User: The target is a Streptomyces protein of peptidase inhibitor family I36, possibly a single domain of it.

Target sequence: MRKLATGIAATALVAGFAVGTSGGASAAPATPAAPQYQSCVSGYYCVWTFDSYTGTRYKFQYSNPDWSQTSQAGAYHNDQSSWNSGTSGMGVYLIGDGGRILGCLPDGHGWWHHNPANRGEGNQWTWAC

Starting 63-residue minibinder: NFDDDDDDSESKRLIRKIAKRQVRQLLRKYLKLQDAGKHNKAIFKEFLKKKEKLKEEYIAALQ

Structure prediction before any mutation:
Amino acid sequence: MRKLATGIAATALVAGFAVGTSGGASAAPATPAAPQYQSCVSGYYCVWTFDSYTGTRYKFQYSNPDWSQTSQAGAYHNDQSSWNSGTSGMGVYLIGDGGRILGCLPDGHGWWHHNPANRGEGNQWTWAC
Amino acid sequence: NFDDDDDDSESKRLIRKIAKRQVRQLLRKYLKLQDAGKHNKAIFKEFLKKKEKLKEEYIAALQ
Repeated sequence: MRKLATGIAATALVAGFAVGTSGGASAAPATPAAPQYQSCVSGYYCVWTFDSYTGTRYKFQYSNPDWSQTSQAGAYHNDQSSWNSGTSGMGVYLIGDGGRILGCLPDGHGWWHHNPANRGEGNQWTWAC
Repeated sequence: NFDDDDDDSESKRLIRKIAKRQVRQLLRKYLKLQDAGKHNKAIFKEFLKKKEKLKEEYIAALQ
């Protein structure tokens, strides 16, 4: 597998999903409201407790090897969507159990649905995915 | 002379491109261990140390 699509490539491919159009089996998509990921502060990696950038938002400006040791421990194993609002062109690794890289998310991209969900333990900034 | 600006910009673009390629190669090596079930916290910390070394080399190359 050239790009190791299992974690990293799959997460990069979800950037185009229009999750905001999944309003309870409604017939036609409404005019898009500003996507919820726009609440992610510039320069941060944001993690939400529910899909589609909803629920409680946590934000990380720096690499964090263990979210449970931060003031935002609620993100630990409680991550269902995330967005990279980084400003330096950097990607971010989502880190799970035992140093498992669950995926690499380029700047300006998001995962509307983590798969697996709720396995995140930390994040690591990187120059490239 | 805008050629001088282009030359300097092209050199920095190349350095950045090489640095990104090196980080991706390092990541691929780690992910092969992960896919084989042979990763652990110690190997992950070593991966992070190598990534930090590449960052230092990149910054030095831009000086």

Where do they meet?

Model: Two binder helices lie across the target's strands and loops. One end of the site holds target Tyr93, Ile95 and Gly98 to Ile101, and the other runs from Gln124 to Cys129, including Trp127. All structures and binding changes here are computed, with none measured experimentally.

User: What does R24I+L27I+Y30Q+F44Y do to the starting binder?

Model: It is predicted to impair binding severely. Originally, binder Tyr30 and Phe44 both lie against target Ile101. Glutamine removes one ring and tyrosine adds a hydroxyl to the other, perhaps spoiling a hydrophobic patch, but the mutant has no reliable pose to show it. The start remains the running best.

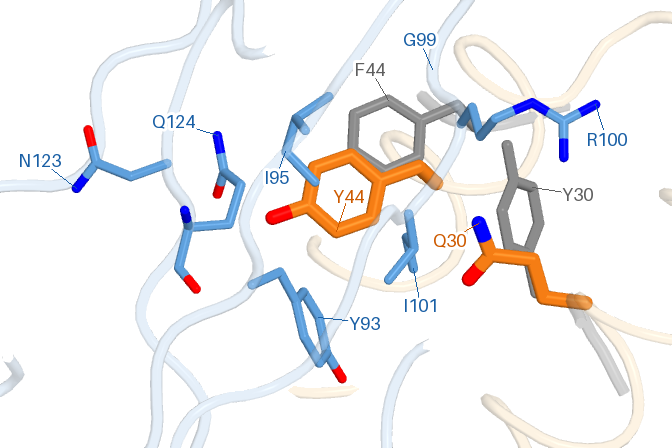
F44Y and Y30Q on the earlier pose near target Ile95, Gly99 and Ile101, with old side chains gray, new ones orange and target residues blue. Throughout, dashed lines are the polar contacts of just the one model drawn; the text goes by what most predictions agree on, which may be fewer bonds.

User: And R24W+D35Y+H39W+F47W?

Model: Computed binding goes down sharply. Binder Arg24 normally touches target Ala128 and Cys129, the loop residue His39 meets target Arg100, and Phe47 meets target Tyr93 and Ile101. Tryptophans may be too bulky in these places, though their contacts cannot be established.

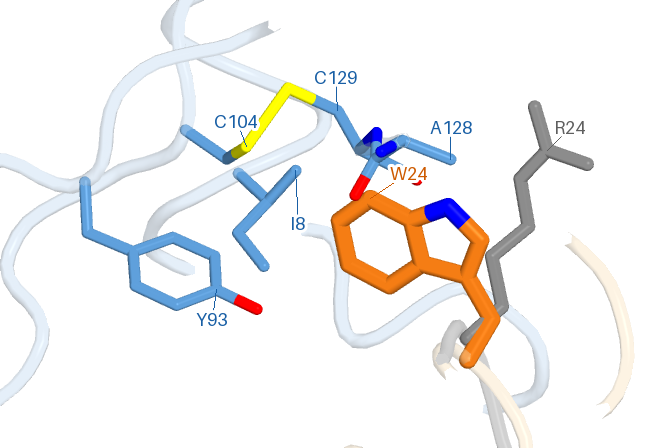
R24W on the earlier pose, near target Ala128 and Cys129.

User: How does R24L+R28E+Q34H+F44S fare?

Model: It brings a large predicted loss, with no dependable placement. In the start, binder Gln34 hydrogen-bonds to the backbone of target Ile101. Histidine may not reproduce that bond, and a small, polar serine is unlikely to cover target Ile95 and Ile101 as binder Phe44 does.

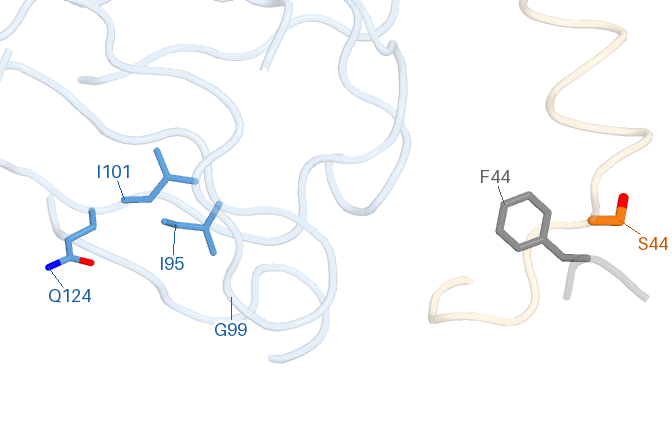
F44S with target Ile95, Gly99 and Ile101.

User: What about Y30M+K41N+F44T+L48Y?

Model: This mutant is predicted to diminish binding greatly, and its pose is uncertain. Methionine lacks the hydroxyl of binder Tyr30, which bonds to the backbone of target Gly99. On the second helix, Thr44 offers less hydrophobic surface, while Tyr48 adds bulk where leucine meets target Gln124.

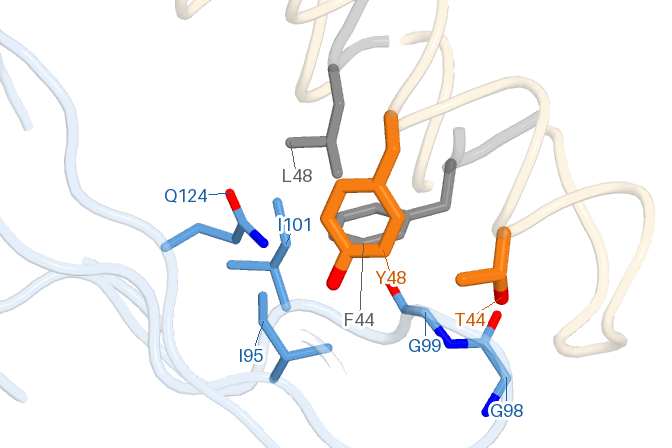
L48Y and F44T on the earlier pose, near target Ile95, Ile101 and Gln124.

User: What happens with R24V+Y30S+N40L+K51I?

Model: Computed binding drops steeply. Binder Lys51 originally rests on target Tyr93 and bonds to the backbone of target Trp125. Its replacement need not be the cause, since binder Arg24 and Tyr30 also shrink considerably, and no trustworthy pose separates these effects.

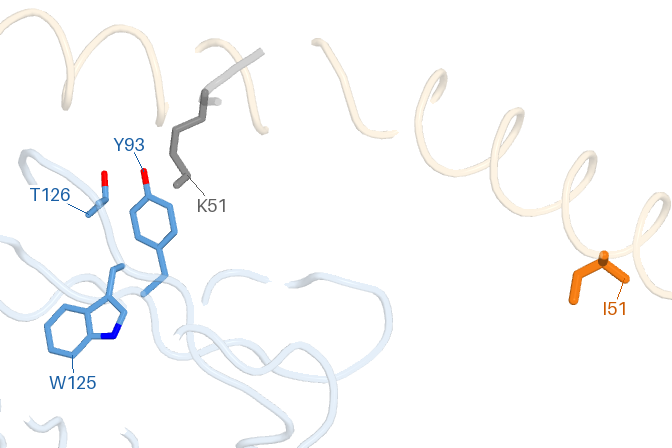
K51I on the earlier pose, near target Tyr93 and Trp125.

User: And L27R+F44Y+F47L+Y58W?

Model: The predicted loss is large. Binder Leu27 and Phe47 start out against target Tyr93, and binder Tyr58 against target Trp127. Adding a charge and removing a ring beside Tyr93 could disrupt that packing, although the new arrangement is unresolved.

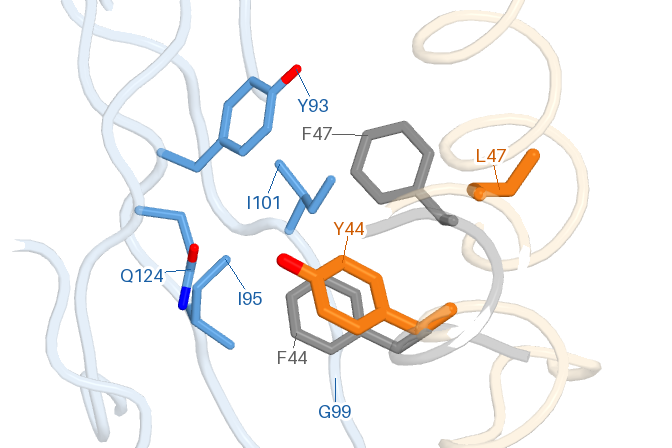
F44Y and F47L on the earlier pose, near target Tyr93, Ile95 and Ile101.

User: What comes of A19N+Y30F+Q34T+F44E?

Model: It is predicted to impair binding heavily, leaving no credible pose. Binder Phe30 cannot make tyrosine's hydrogen bond to target Gly99, and Thr34 may fall short of the target backbone. Binder Glu44 would also bring a charge against target Ile95 and Ile101, which is usually costly.

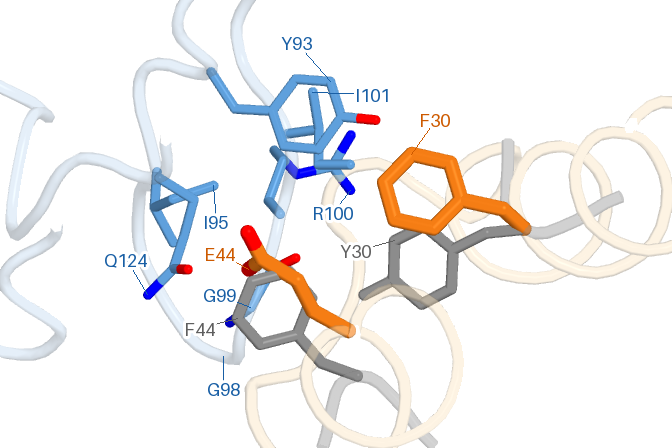
F44E and Y30F on the earlier pose, near target Ile95, Gly99 and Ile101.

User: How about A19I+L27Y+R28E+K55L?

Model: Computed binding goes far down. Tyrosine may crowd the spot where binder Leu27 meets target Tyr93, and leucine has less reach than binder Lys55, which touches target Trp127. Binder Arg28 has no persistent contact to lose. The mutant's own contacts are unclear.

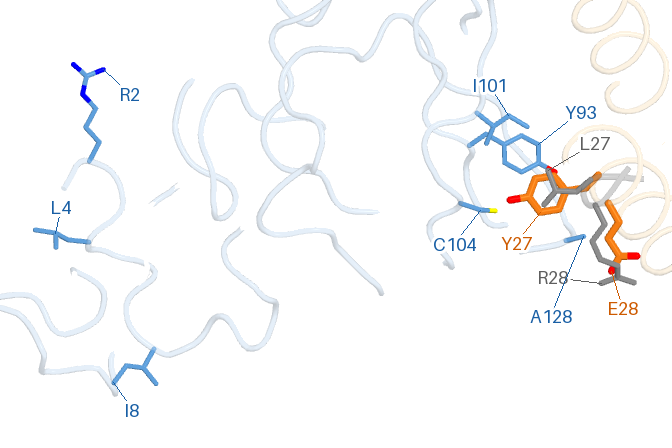
L27Y and R28E with target Tyr93, Cys104 and Ala128.

User: And Y30P+Q34V+H39E+K55W?

Model: A large predicted loss follows, with no settled pose. Neither proline nor valine can supply the side-chain hydrogen bonds that binder Tyr30 and Gln34 offer the target backbone. Proline may also distort the first helix.

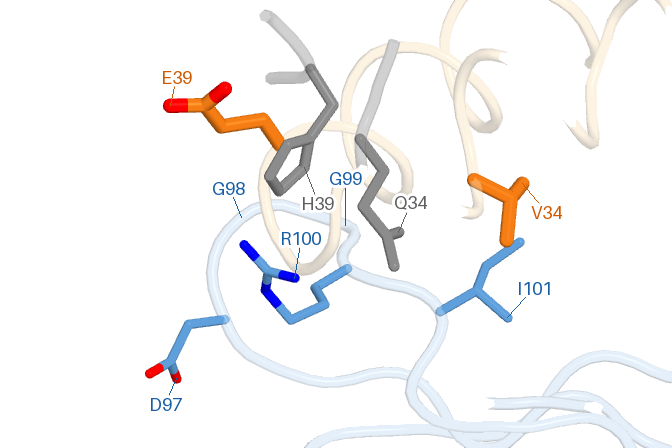
Q34V and H39E on the earlier pose, near target Arg100 and Ile101.

User: What does L27I+Q34M+K41R+K55F do?

Model: It is predicted to diminish binding sharply. Methionine resembles binder Gln34 in length but cannot replace its bond to target Ile101. Isoleucine branches closer to the backbone than binder Leu27 and may fit target Tyr93 less well. Without a reliable pose, both remain inferences.

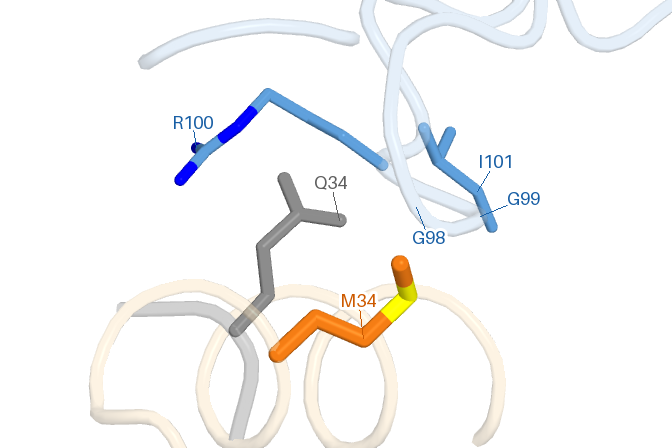
Q34M on the earlier pose, near target Arg100 and Ile101.

User: And A19G+K20V+R24P+L54F?

Model: Computed binding falls a long way, and the binder cannot be placed with confidence. Its Lys20 and Arg24 originally lie against target Ala128. Both are shortened here, and glycine and proline probably weaken the helix carrying them.

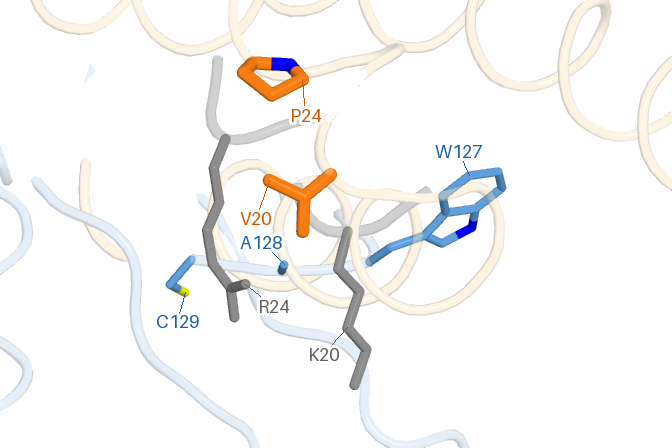
R24P and K20V on the earlier pose, near target Trp127, Ala128 and Cys129.

User: What about K20T+R24D+L27I+K41L?

Model: This gives a large predicted loss, and the binder sits differently. Its Asp24 loses arginine's contacts with target Ala128 and Cys129, Ile27 only grazes target Tyr93 and Cys129, and Thr20 leaves target Ala128 to brush Ala10. Binder Leu41 gains a backbone-to-backbone hydrogen bond with target Gly98, apparently too little to compensate. The start is still the running best.

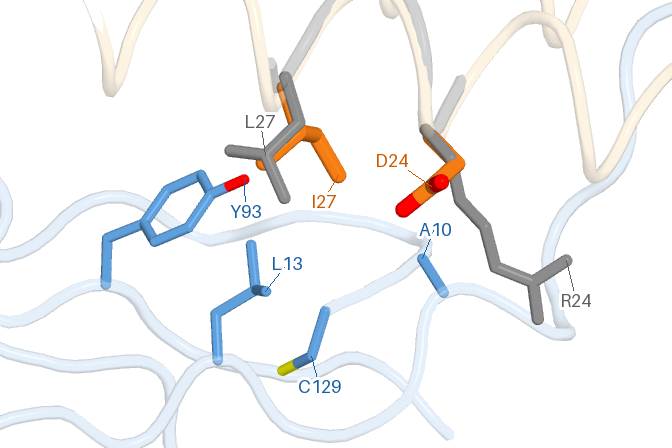
L27I and R24D, with the old binder laid onto the new pose, near target Tyr93 and Cys129.

User: How does R16K+V23M+F47H+K51V fare?

Model: It is predicted to improve binding and becomes the running best. The longer binder Met23 keeps valine's contact with target Trp127 and also reaches Ala128. Binder His47 gives up phenylalanine's contact with target Ile101 but stays against Tyr93 and now hydrogen-bonds to it, suggesting that a compact polar ring suits this tyrosine.

Binder Val51 trades lysine's contacts with target Tyr93 and Trp125 for one with Gln124, and neighboring binder Glu52 gains a hydrogen bond to that glutamine. Binder Lys16, like the arginine before it, has no lasting contact. Some packing elsewhere disappears, including binder Leu31 on target Ile101, and no single substitution can take the credit.

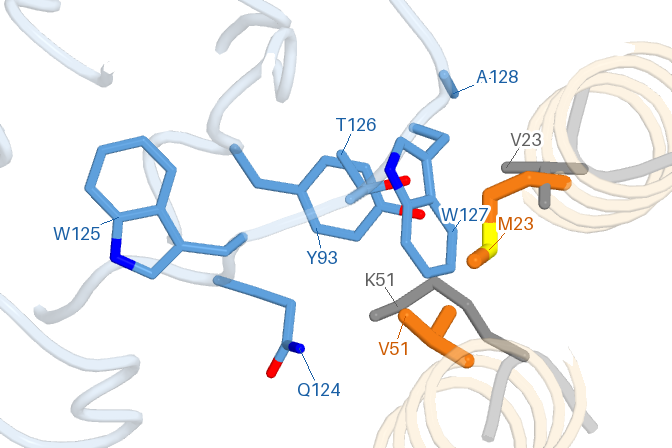
K51V and V23M with target Tyr93, Gln124, Trp127 and Ala128.

User: What does D3N+K29E+F44L+K55Y do on that background?

Model: Computed binding goes up, so these substitutions are carried forward too. Binder Lys55, which in this background touches target Met90 and Trp127, also bonds to the backbone of target Trp125. Tyrosine drops that bond, keeps the packing and adds target Leu4, plausibly because a broad ring suits these nonpolar neighbors.

Binder Leu44 retains phenylalanine's contacts with target Ile95, Gly99 and Ile101, so a ring seems unnecessary there. Binder positions 3 and 29 have no stable contacts before or after. Elsewhere, binder Lys16 and Ala19 settle against target Trp127 and binder Met23 reaches target Thr126, while binder Val51 leaves target Gln124. The gain belongs to the set as a whole.

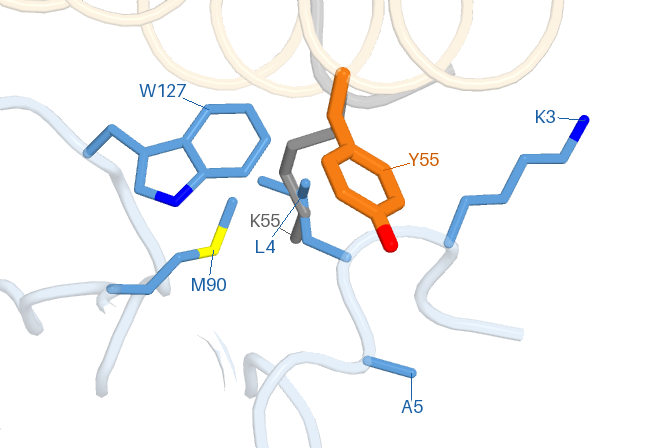
K55Y, with the old binder laid onto the new pose, near target Leu4, Met90 and Trp127.

User: And K20R+M23F+N40S+H47R?

Model: Against the new running best, the predicted loss is large. A rigid phenylalanine may not fit where binder Met23 meets target Thr126 and Trp127, and arginine may miss the bond from binder His47 to target Tyr93. The pose is too uncertain to check either idea.

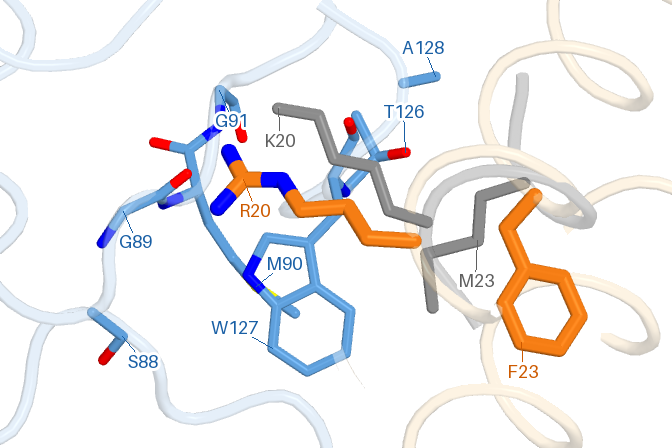
M23F and K20R on the earlier pose, near target Thr126 and Trp127.

User: What happens with R24K+L27V+E52D+E56Q?

Model: It is predicted to impair binding greatly, despite the conservative chemistry. The pose shifts: binder Lys24 loses arginine's contact with target Ala128, and Val27 only skims target Tyr93 and Ala128, where leucine sits firmly. Binder Asp52 loses the bond to target Gln124. Binder residues 16, 19 and 20 leave target Trp127, though binder Val51 moves onto it. Side-chain reach appears to matter.

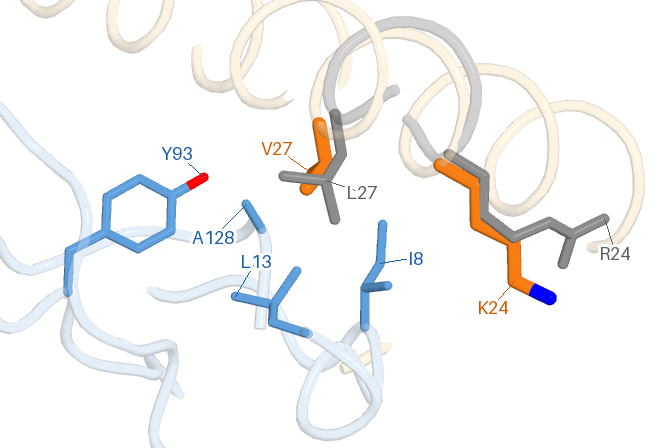
L27V and R24K, with the old binder laid onto the new pose, near target Tyr93 and Ala128.

User: How about L27I+K41I+E52L+Y55F?

Model: Computed binding goes down steeply, with no dependable pose. Leucine cannot make the bond from binder Glu52 to target Gln124. Isoleucine reshapes binder position 27, where leucine touches target Tyr93, Cys104 and Ala128. Whether the hydroxyl of binder Tyr55 matters cannot be separated from these changes.

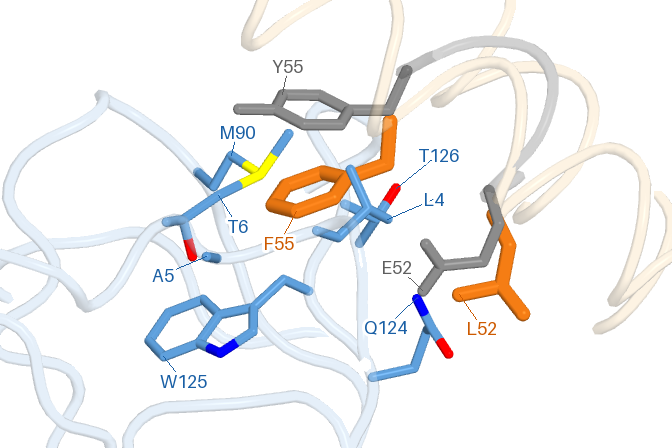
Y55F and E52L on the earlier pose, near target Leu4, Met90 and Gln124.

User: And Y30Q+H39L+N40T+E52Q?

Model: This is predicted to diminish binding severely. Binder Gln52 could in principle still bond to target Gln124, but the new contacts are unresolved. Losing the rings of binder Tyr30 and His39 may loosen the hold on target Gly99 to Ile101.

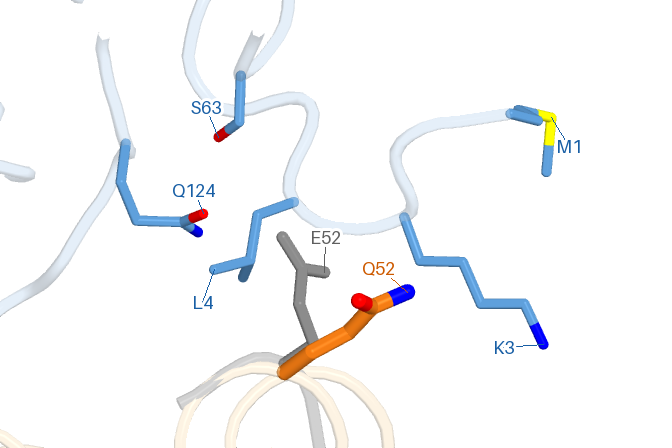
E52Q on the earlier pose, near target Lys3, Leu4 and Gln124.

User: What does K16F+L27V+H39E+K41N do?

Model: It produces a large predicted loss, leaving the running best unchanged. Valine shortens the side chain facing target Tyr93. Glutamate might be expected to attract target Arg100, which binder His39 touches, but no reliable pose supports that pairing. The binder's contacts with target Trp127 and Gly98, through Lys16 and Lys41, may suffer too.

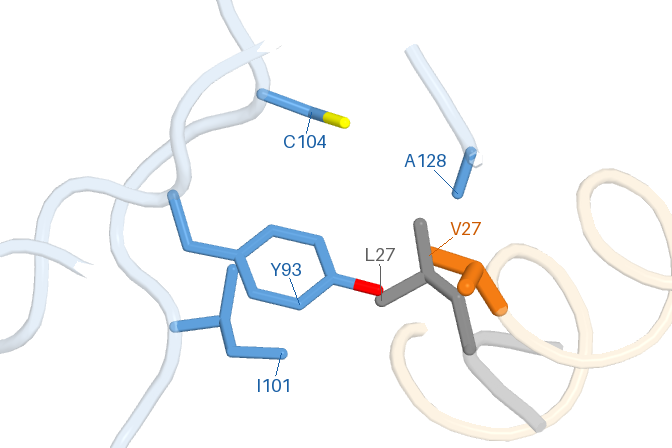
L27V with target Tyr93, Cys104 and Ala128.

User: Which design is best overall?

Model: The predictions favor the one combining R16K+V23M+F47H+K51V with D3N+K29E+F44L+K55Y, and its interface is modelled with confidence.

Final sequence: NFNDDDDDSESKRLIKKIAKRQMRQLLREYLKLQDAGKHNKAILKEHLKKVEKLYEEYIAALQ

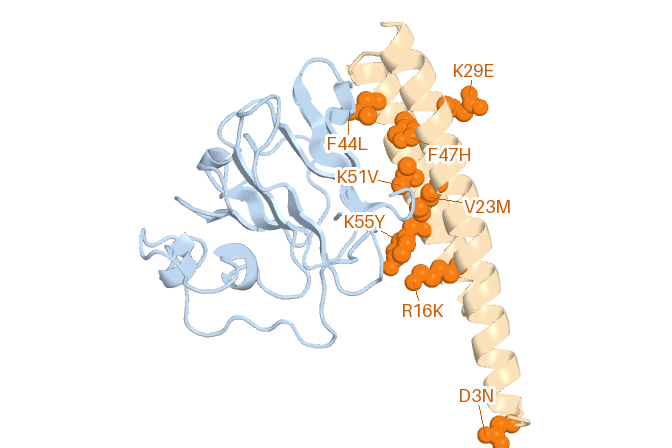
The whole final complex, with the target pale blue, the binder pale orange and side chains that differ from the start as orange spheres.

User: What does this target want from a binder?

Model: The predictions favor closely fitted hydrophobic packing, supported by hydrogen bonds. In the middle, that means binder Leu27 against target Tyr93, Cys104 and Ala128, binder Leu44 and Leu48 around target Ile95, and a compact ring such as binder His47 bonding to target Tyr93. Target Trp127 is best surrounded, here by the binder's flexible Met23, aromatic Tyr55 and Tyr58, and Lys16, Ala19 and Lys20.

The favored polar side chains have enough reach to meet their partners. Binder Tyr30 and Gln34 bond to the target backbone at Gly99 and Ile101, binder Glu52 bonds to target Gln124, and binder Arg24 and His39 rest on target Ala128 and Arg100, respectively.

The predictions disfavor mutants with polar groups at binder position 44, prolines in the first helix, or replacements for Arg24, Leu27, Tyr30, Gln34, His39 or Glu52, even similar ones. Because every mutant changes several residues, these are patterns across combinations rather than isolated effects.